The target is the Cu/Ag efflux protein CusF from Alcaligenaceae.

Target sequence: MMRTSAISAFFSFSLRCSAVMAAVAVPLAGVSQAAEPAVQAKASGEVRRVDAANGKVTIKHGAIPELELGAMTLVYRISPELIVLVKPGDNIRFTATRTDGQYWVIAID

Starting minibinder sequence: SSDDDDEKDVRENIKSARKKIKKYVKKYGFSDSVKKKLIKKLKKIEYDFEKNKDGDWDKIMQALASLNILLKKIARKKRRENEENNDD

All structures and mutation effects described here come from computational prediction, not from measurement.

The first variant puts glutamate in place of both Asp5 and Asp9 in the binder's first helix. It ranks far worse than the starting design, which remains the baseline. Asp5 only grazes the target's Arg48, whereas Asp9 forms a salt bridge with that arginine and rests against the target's Thr73. Both mutations preserve the negative charge, yet the binder can no longer be placed on CusF with confidence.

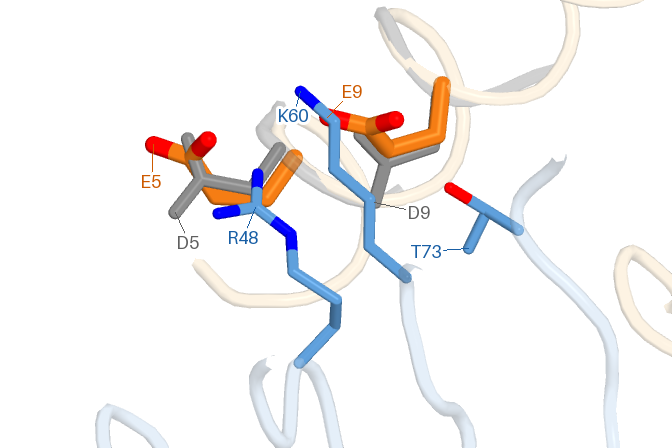
Glutamate in place of binder Asp5 and Asp9, laid onto the earlier pose, with old side chains gray, new ones orange, and target Arg48, Lys60 and Thr73 blue. Dashes in these pictures mark polar contacts in a single prediction; a bond that most other predictions lack is treated as absent in the text.

Glutamate in place of Asp9 alone also scores far below the baseline. Again no reliable binding arrangement emerges, so this mutation is enough to cause the loss. Glutamate is just one methylene group longer than aspartate, which suggests that pairing with the target's Arg48 while lying against its Thr73 requires a precise reach.

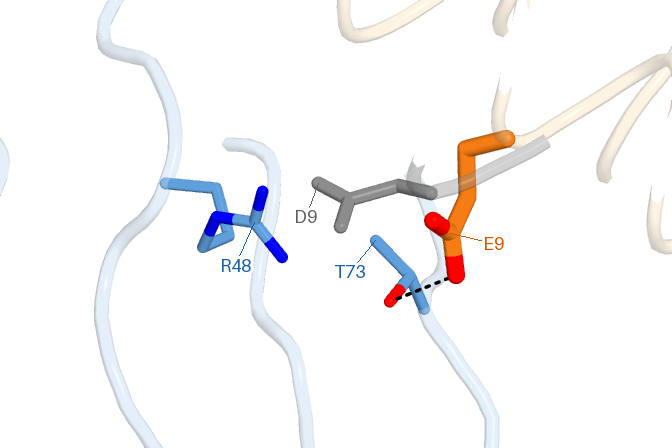
Glutamate in place of binder Asp9, with target Arg48 and Thr73.

With serine in place of Asn68, in the binder's third helix, the ranking is essentially unchanged. Asparagine hydrogen bonds to the backbone of the target's Glu68, while the shorter serine only brushes the loop from Glu68 to Gly70. New packing between binder Ala65 and target Tyr103 may offset the lost bond. The mutation is not kept.

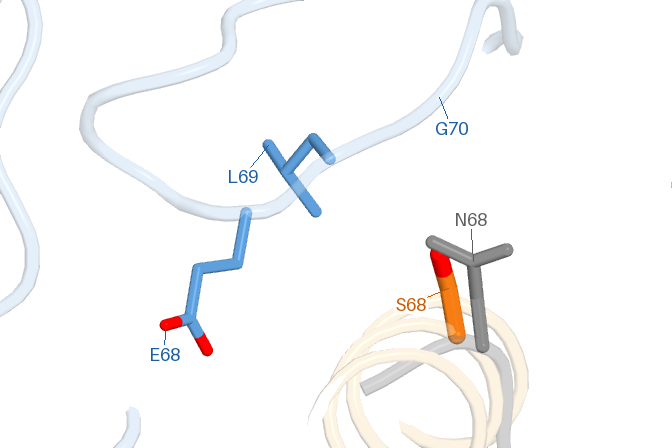
Serine in place of binder Asn68, with target Glu68, Leu69 and Gly70.

Glutamate in place of Asp3, together with alanine in place of Asp9, has a strongly negative predicted effect. Binder Asp3 has only a marginal contact with the target's Arg49, but alanine at position 9 removes the carboxylate that pairs with target Arg48. That loss is the likelier reason why the binder's placement becomes uncertain, although the mutations are not tested separately.

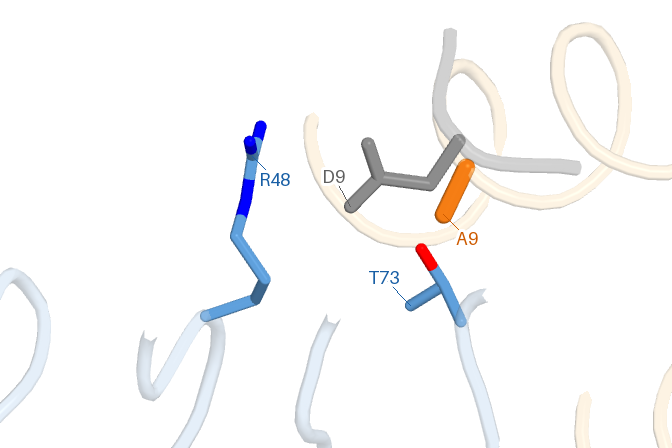
Alanine in place of binder Asp9, with target Arg48 and Thr73.

A variant with asparagine in place of Ser2 scores about level with the baseline and is set aside. The serine, in the binder's N-terminal loop, just reaches the target's Arg49, and asparagine makes no lasting contact. This position appears to contribute little.

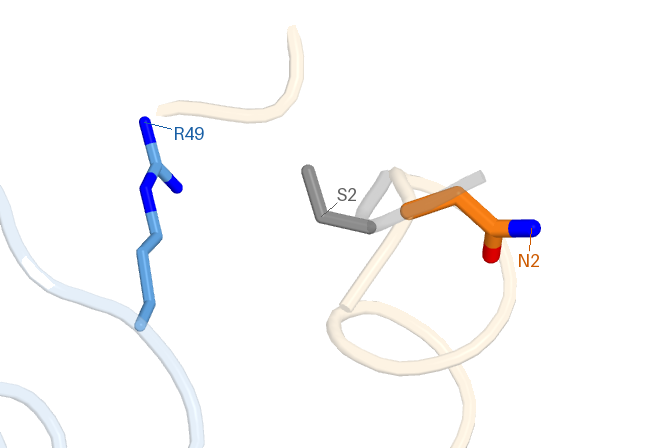
Asparagine in place of binder Ser2, with target Arg49.

Asparagine in place of Asp58 and arginine in place of Lys73, both in the third helix, give a binder that is predicted to bind worse. The neutral Asn58 still lies against the target's Val75 but loses aspartate's packing and salt bridge with target Lys56. Arg73, unlike the lysine here, forms a salt bridge with the target's Glu68, though it also approaches the like-charged target Arg98. Binder Asn68 shifts its hydrogen bond along the target backbone from Glu68 to Gly70. The lost charge pair, the new repulsion or both could be responsible.

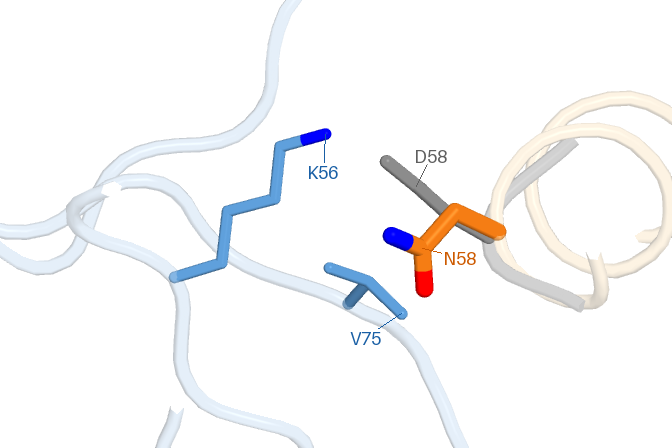
Asparagine in place of binder Asp58, with target Lys56 and Val75.

The next variant carries tryptophan in place of Asp6 and tyrosine in place of Asp9, and it ranks far worse. In the baseline these aspartates pair with the target's Arg49 and Arg48, respectively. With the aromatic residues, no dependable complex is predicted. Rings can stack on arginine, but here they seem to be poor substitutes for compact negative charges.

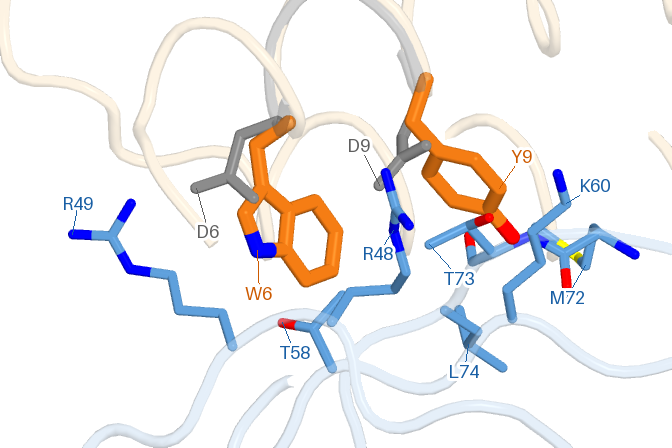
Tryptophan and tyrosine in place of binder Asp6 and Asp9, laid onto the earlier pose, with target residues including Arg48, Arg49 and Thr73.

Isoleucine in place of Asp9 is predicted to bind far worse. The binder again has no well-defined position on the target. Isoleucine could in principle supply packing against the target's Thr73, but it cannot form the salt bridge to Arg48, so hydrophobic contact is apparently not enough.

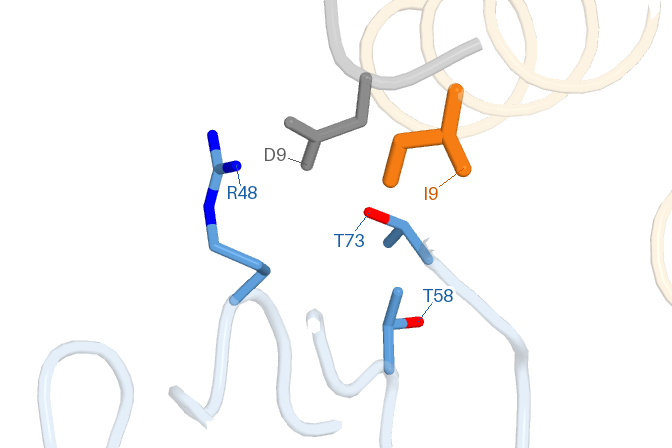
Isoleucine in place of binder Asp9, with target Arg48, Thr58 and Thr73.

Combining serine in place of Asp9 with aspartate in place of Ala65 produces a variant that scores far below the baseline. Its modelled contacts are too uncertain to interpret, but the old ones suggest two problems. Serine lacks the charge that complements the target's Arg48, and aspartate introduces a charge where the third helix meets the target's nonpolar Met72 and Leu74. Their shares of the loss are unknown.

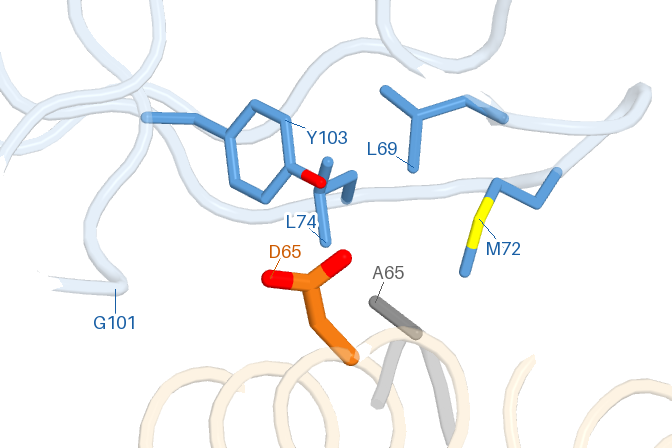
Aspartate in place of binder Ala65, with target residues including Met72, Leu74 and Tyr103.

For asparagine in place of Asp9 with lysine in place of Arg76, the predicted effect is strongly negative. The original residues form salt bridges with the target's Arg48 and Glu68, respectively, and the variant cannot be reliably positioned. Lysine retains a positive charge, whereas asparagine keeps aspartate's size without its charge, making position 9 the more probable cause.

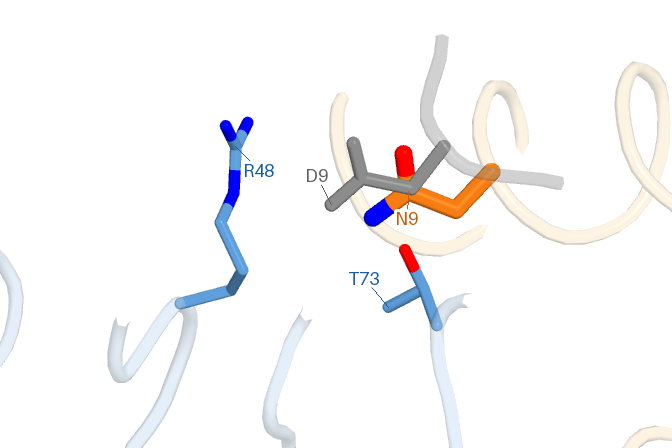
Asparagine in place of binder Asp9, with target Arg48 and Thr73.

Tyrosine in place of Lys72, in the third helix, ranks better and becomes the new baseline. The lysine only skims the target loop from Glu68 to Gly70, while tyrosine packs against Glu68, plausibly because its ring offers a broader, more rigid surface. Contacts also shift elsewhere. Binder Asp5 packs against target Arg49, Asp9 adds a salt bridge to that arginine, and binder Met61 exchanges target Thr58 for Val75. Meanwhile, binder Asn13 leaves target Met72, and binder Asn68 loses its hydrogen bond to the Glu68 backbone. The gain may partly reflect this wider adjustment.

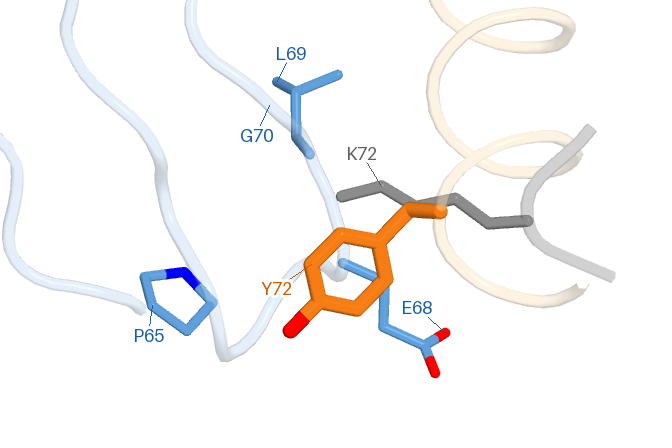
Tyrosine in place of binder Lys72, with target Pro65, Glu68, Leu69 and Gly70.

On this baseline, arginine in place of Met61 is predicted to bind far worse. The methionine extends from the third helix across the target strand formed by Thr73, Leu74 and Val75. With arginine, no convincing complex remains, probably because a charged group is costly to bury against this largely nonpolar surface.

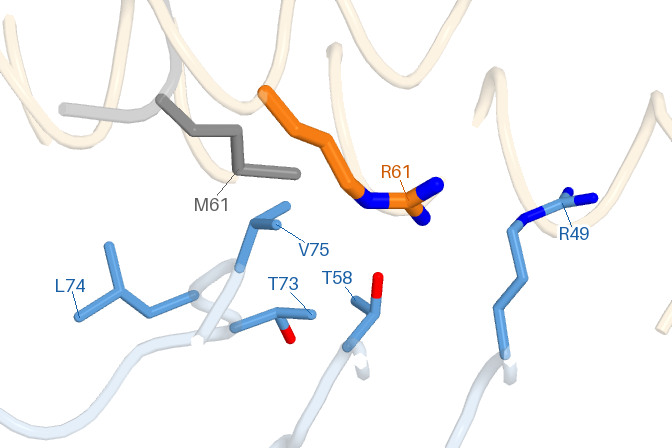
Arginine in place of binder Met61, with target residues including Thr73, Leu74 and Val75.

A variant with methionine in place of Leu64 and tyrosine in place of Arg76 scores below the baseline. Either side chain at binder position 64 makes only light contact with the target's Met72. Arg76 just reaches target Glu68 in this baseline, and tyrosine finds no stable partner. Farther away, binder Asn13 gains packing on target Thr73, but Asp5 and Asp9 lose their contacts with target Arg49, and Asn68 its packing on target Leu69. These indirect losses may matter more than the small local changes.

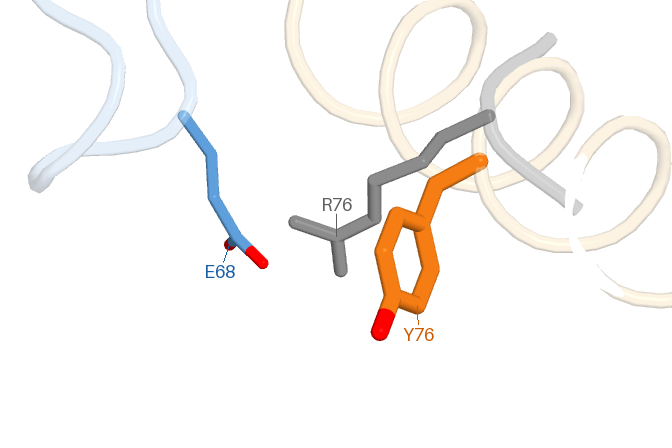
Tyrosine in place of binder Arg76, with target Glu68.

Phenylalanine in place of Met61 has a positive predicted effect and is carried forward with Tyr72. The ring lies against the target's Leu74 and Val75, whereas methionine also covers Thr73, so the contacts alone do not explain the gain. A rigid, flat hydrophobic group may fit this strand more snugly, a reading consistent with the result for arginine.

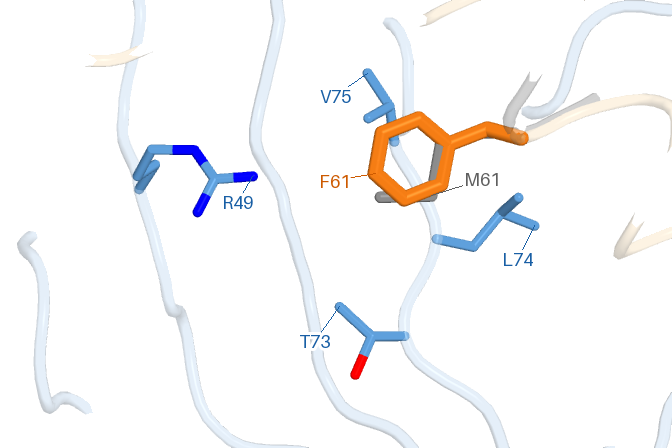
Phenylalanine in place of binder Met61, with target Arg49, Thr73, Leu74 and Val75.

With valine in place of Leu64, the binder ranks far worse. Leucine only grazes the target's Met72, and valine has no persistent contact. Binder Ile69 and Tyr72 gain packing on target Tyr103 and Leu69, respectively, but Phe61 loses target Leu74, and Asp5 and Asp9 lose target Arg49. The shorter, beta-branched valine is less favorable in a helix and may change how the third helix sits. A residue can thus matter even when it hardly meets the target.

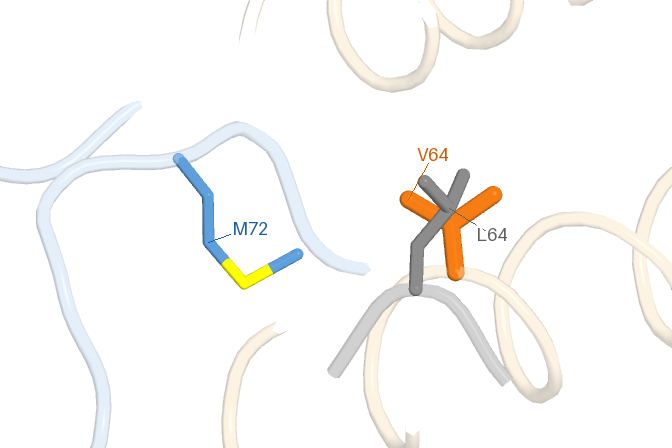
Valine in place of binder Leu64, with target Met72.

Arginine in place of Asp5, paired with serine in place of Asn68, scores below the baseline. Asp5 packs against the target's Arg49 and makes a backbone hydrogen bond with it, while arginine only brushes the like-charged Arg48 and Arg49. Binder Asn68 by now lies against target Leu69, Gly70 and Met72 and hydrogen bonds to the backbone of Gly70 and Ala71. Serine keeps only the bond to Gly70. Although neutral earlier, it may cost more in this setting, but either mutation could contribute.

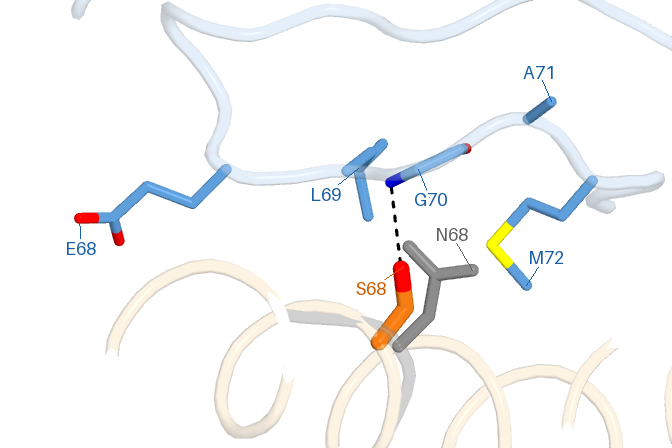
Serine in place of binder Asn68, with the target segment from Glu68 to Met72.

Valine in place of Ile69 and arginine in place of Lys73 together are predicted to bind better, and both join the baseline. Valine preserves isoleucine's packing against the target's Glu68 and Leu69. Arginine keeps the packing and salt bridge that lysine now makes with Glu68, while coming close to target Arg98. Binder Asp58 also gains packing against target Lys56. Such similar contacts do not clearly explain the improvement, and neither mutation can be credited alone, especially as Arg73 also appears in an earlier variant that ranks worse.

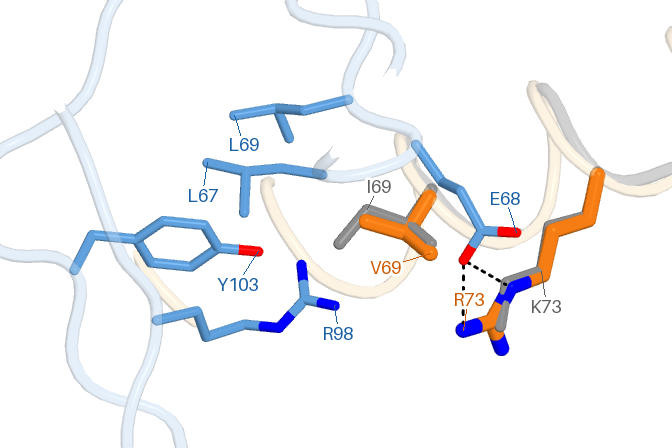
Valine and arginine in place of binder Ile69 and Lys73, with the old binder laid onto the new pose and target residues including Glu68, Leu69 and Arg98.

Arginine in place of Lys20 with glutamate in place of Asp58 leaves the ranking about the same, and neither is kept. Either basic residue at position 20, in the first helix, hydrogen bonds to the backbone of the target's Ala71. Glu58 retains the contacts with target Lys56 and adds packing on Val75 and a salt bridge to Arg77. Binder Asn13 gains target Met72, but Asn68 and Val69 lose packing on target Gly70 and Leu69, respectively, so gains and losses may cancel.

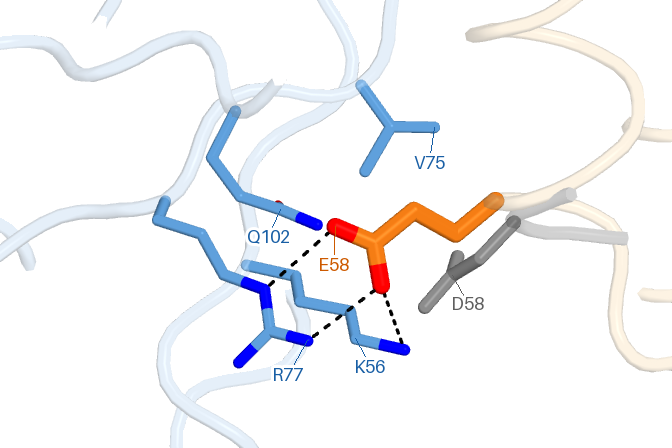
Glutamate in place of binder Asp58, with target Lys56, Val75, Arg77 and Gln102.

The best design has phenylalanine in place of Met61, valine in place of Ile69, tyrosine in place of Lys72 and arginine in place of Lys73. It ranks far better than the starting design, and its interface is predicted with confidence.

Final sequence: SSDDDDEKDVRENIKSARKKIKKYVKKYGFSDSVKKKLIKKLKKIEYDFEKNKDGDWDKIFQALASLNVLLYRIARKKRRENEENNDD

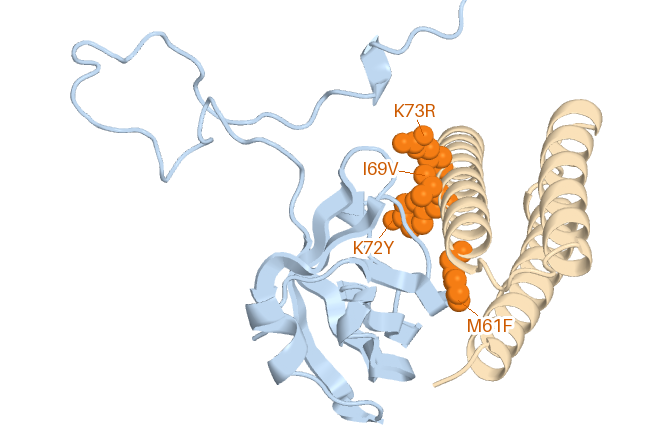
The final complex, with the target pale blue, the binder pale orange and the side chains that differ from the start as orange spheres.

Against CusF, the predictions favor an acidic first helix facing the target's Arg48 and Arg49. Binder Asp5, Asp6 and Asp9 fill this role, and the evidence is strongest for Asp9: every variant that replaces it ranks far worse, even with glutamate. Binder Asn13 and Lys20 add hydrogen bonds to the target backbone, and either aspartate or glutamate at position 58 can pair with target Lys56.

Along the third helix, the predictions favor nonpolar side chains against the target strand from Met72 to Val75, with phenylalanine at 61, alanine at 65 and leucine retained at 64. The target loop around Glu68 is met by a hydrogen-bonding asparagine at binder position 68, an aliphatic residue at 69, tyrosine at 72 and positive charges at 73 and 76. The clearest changes to avoid are altering Asp9, putting arginine at 61 and shortening Leu64 to valine. Neutralizing Asp58, charging position 65 and reversing the charge at position 5 also look unfavorable, though each is tested only alongside another mutation.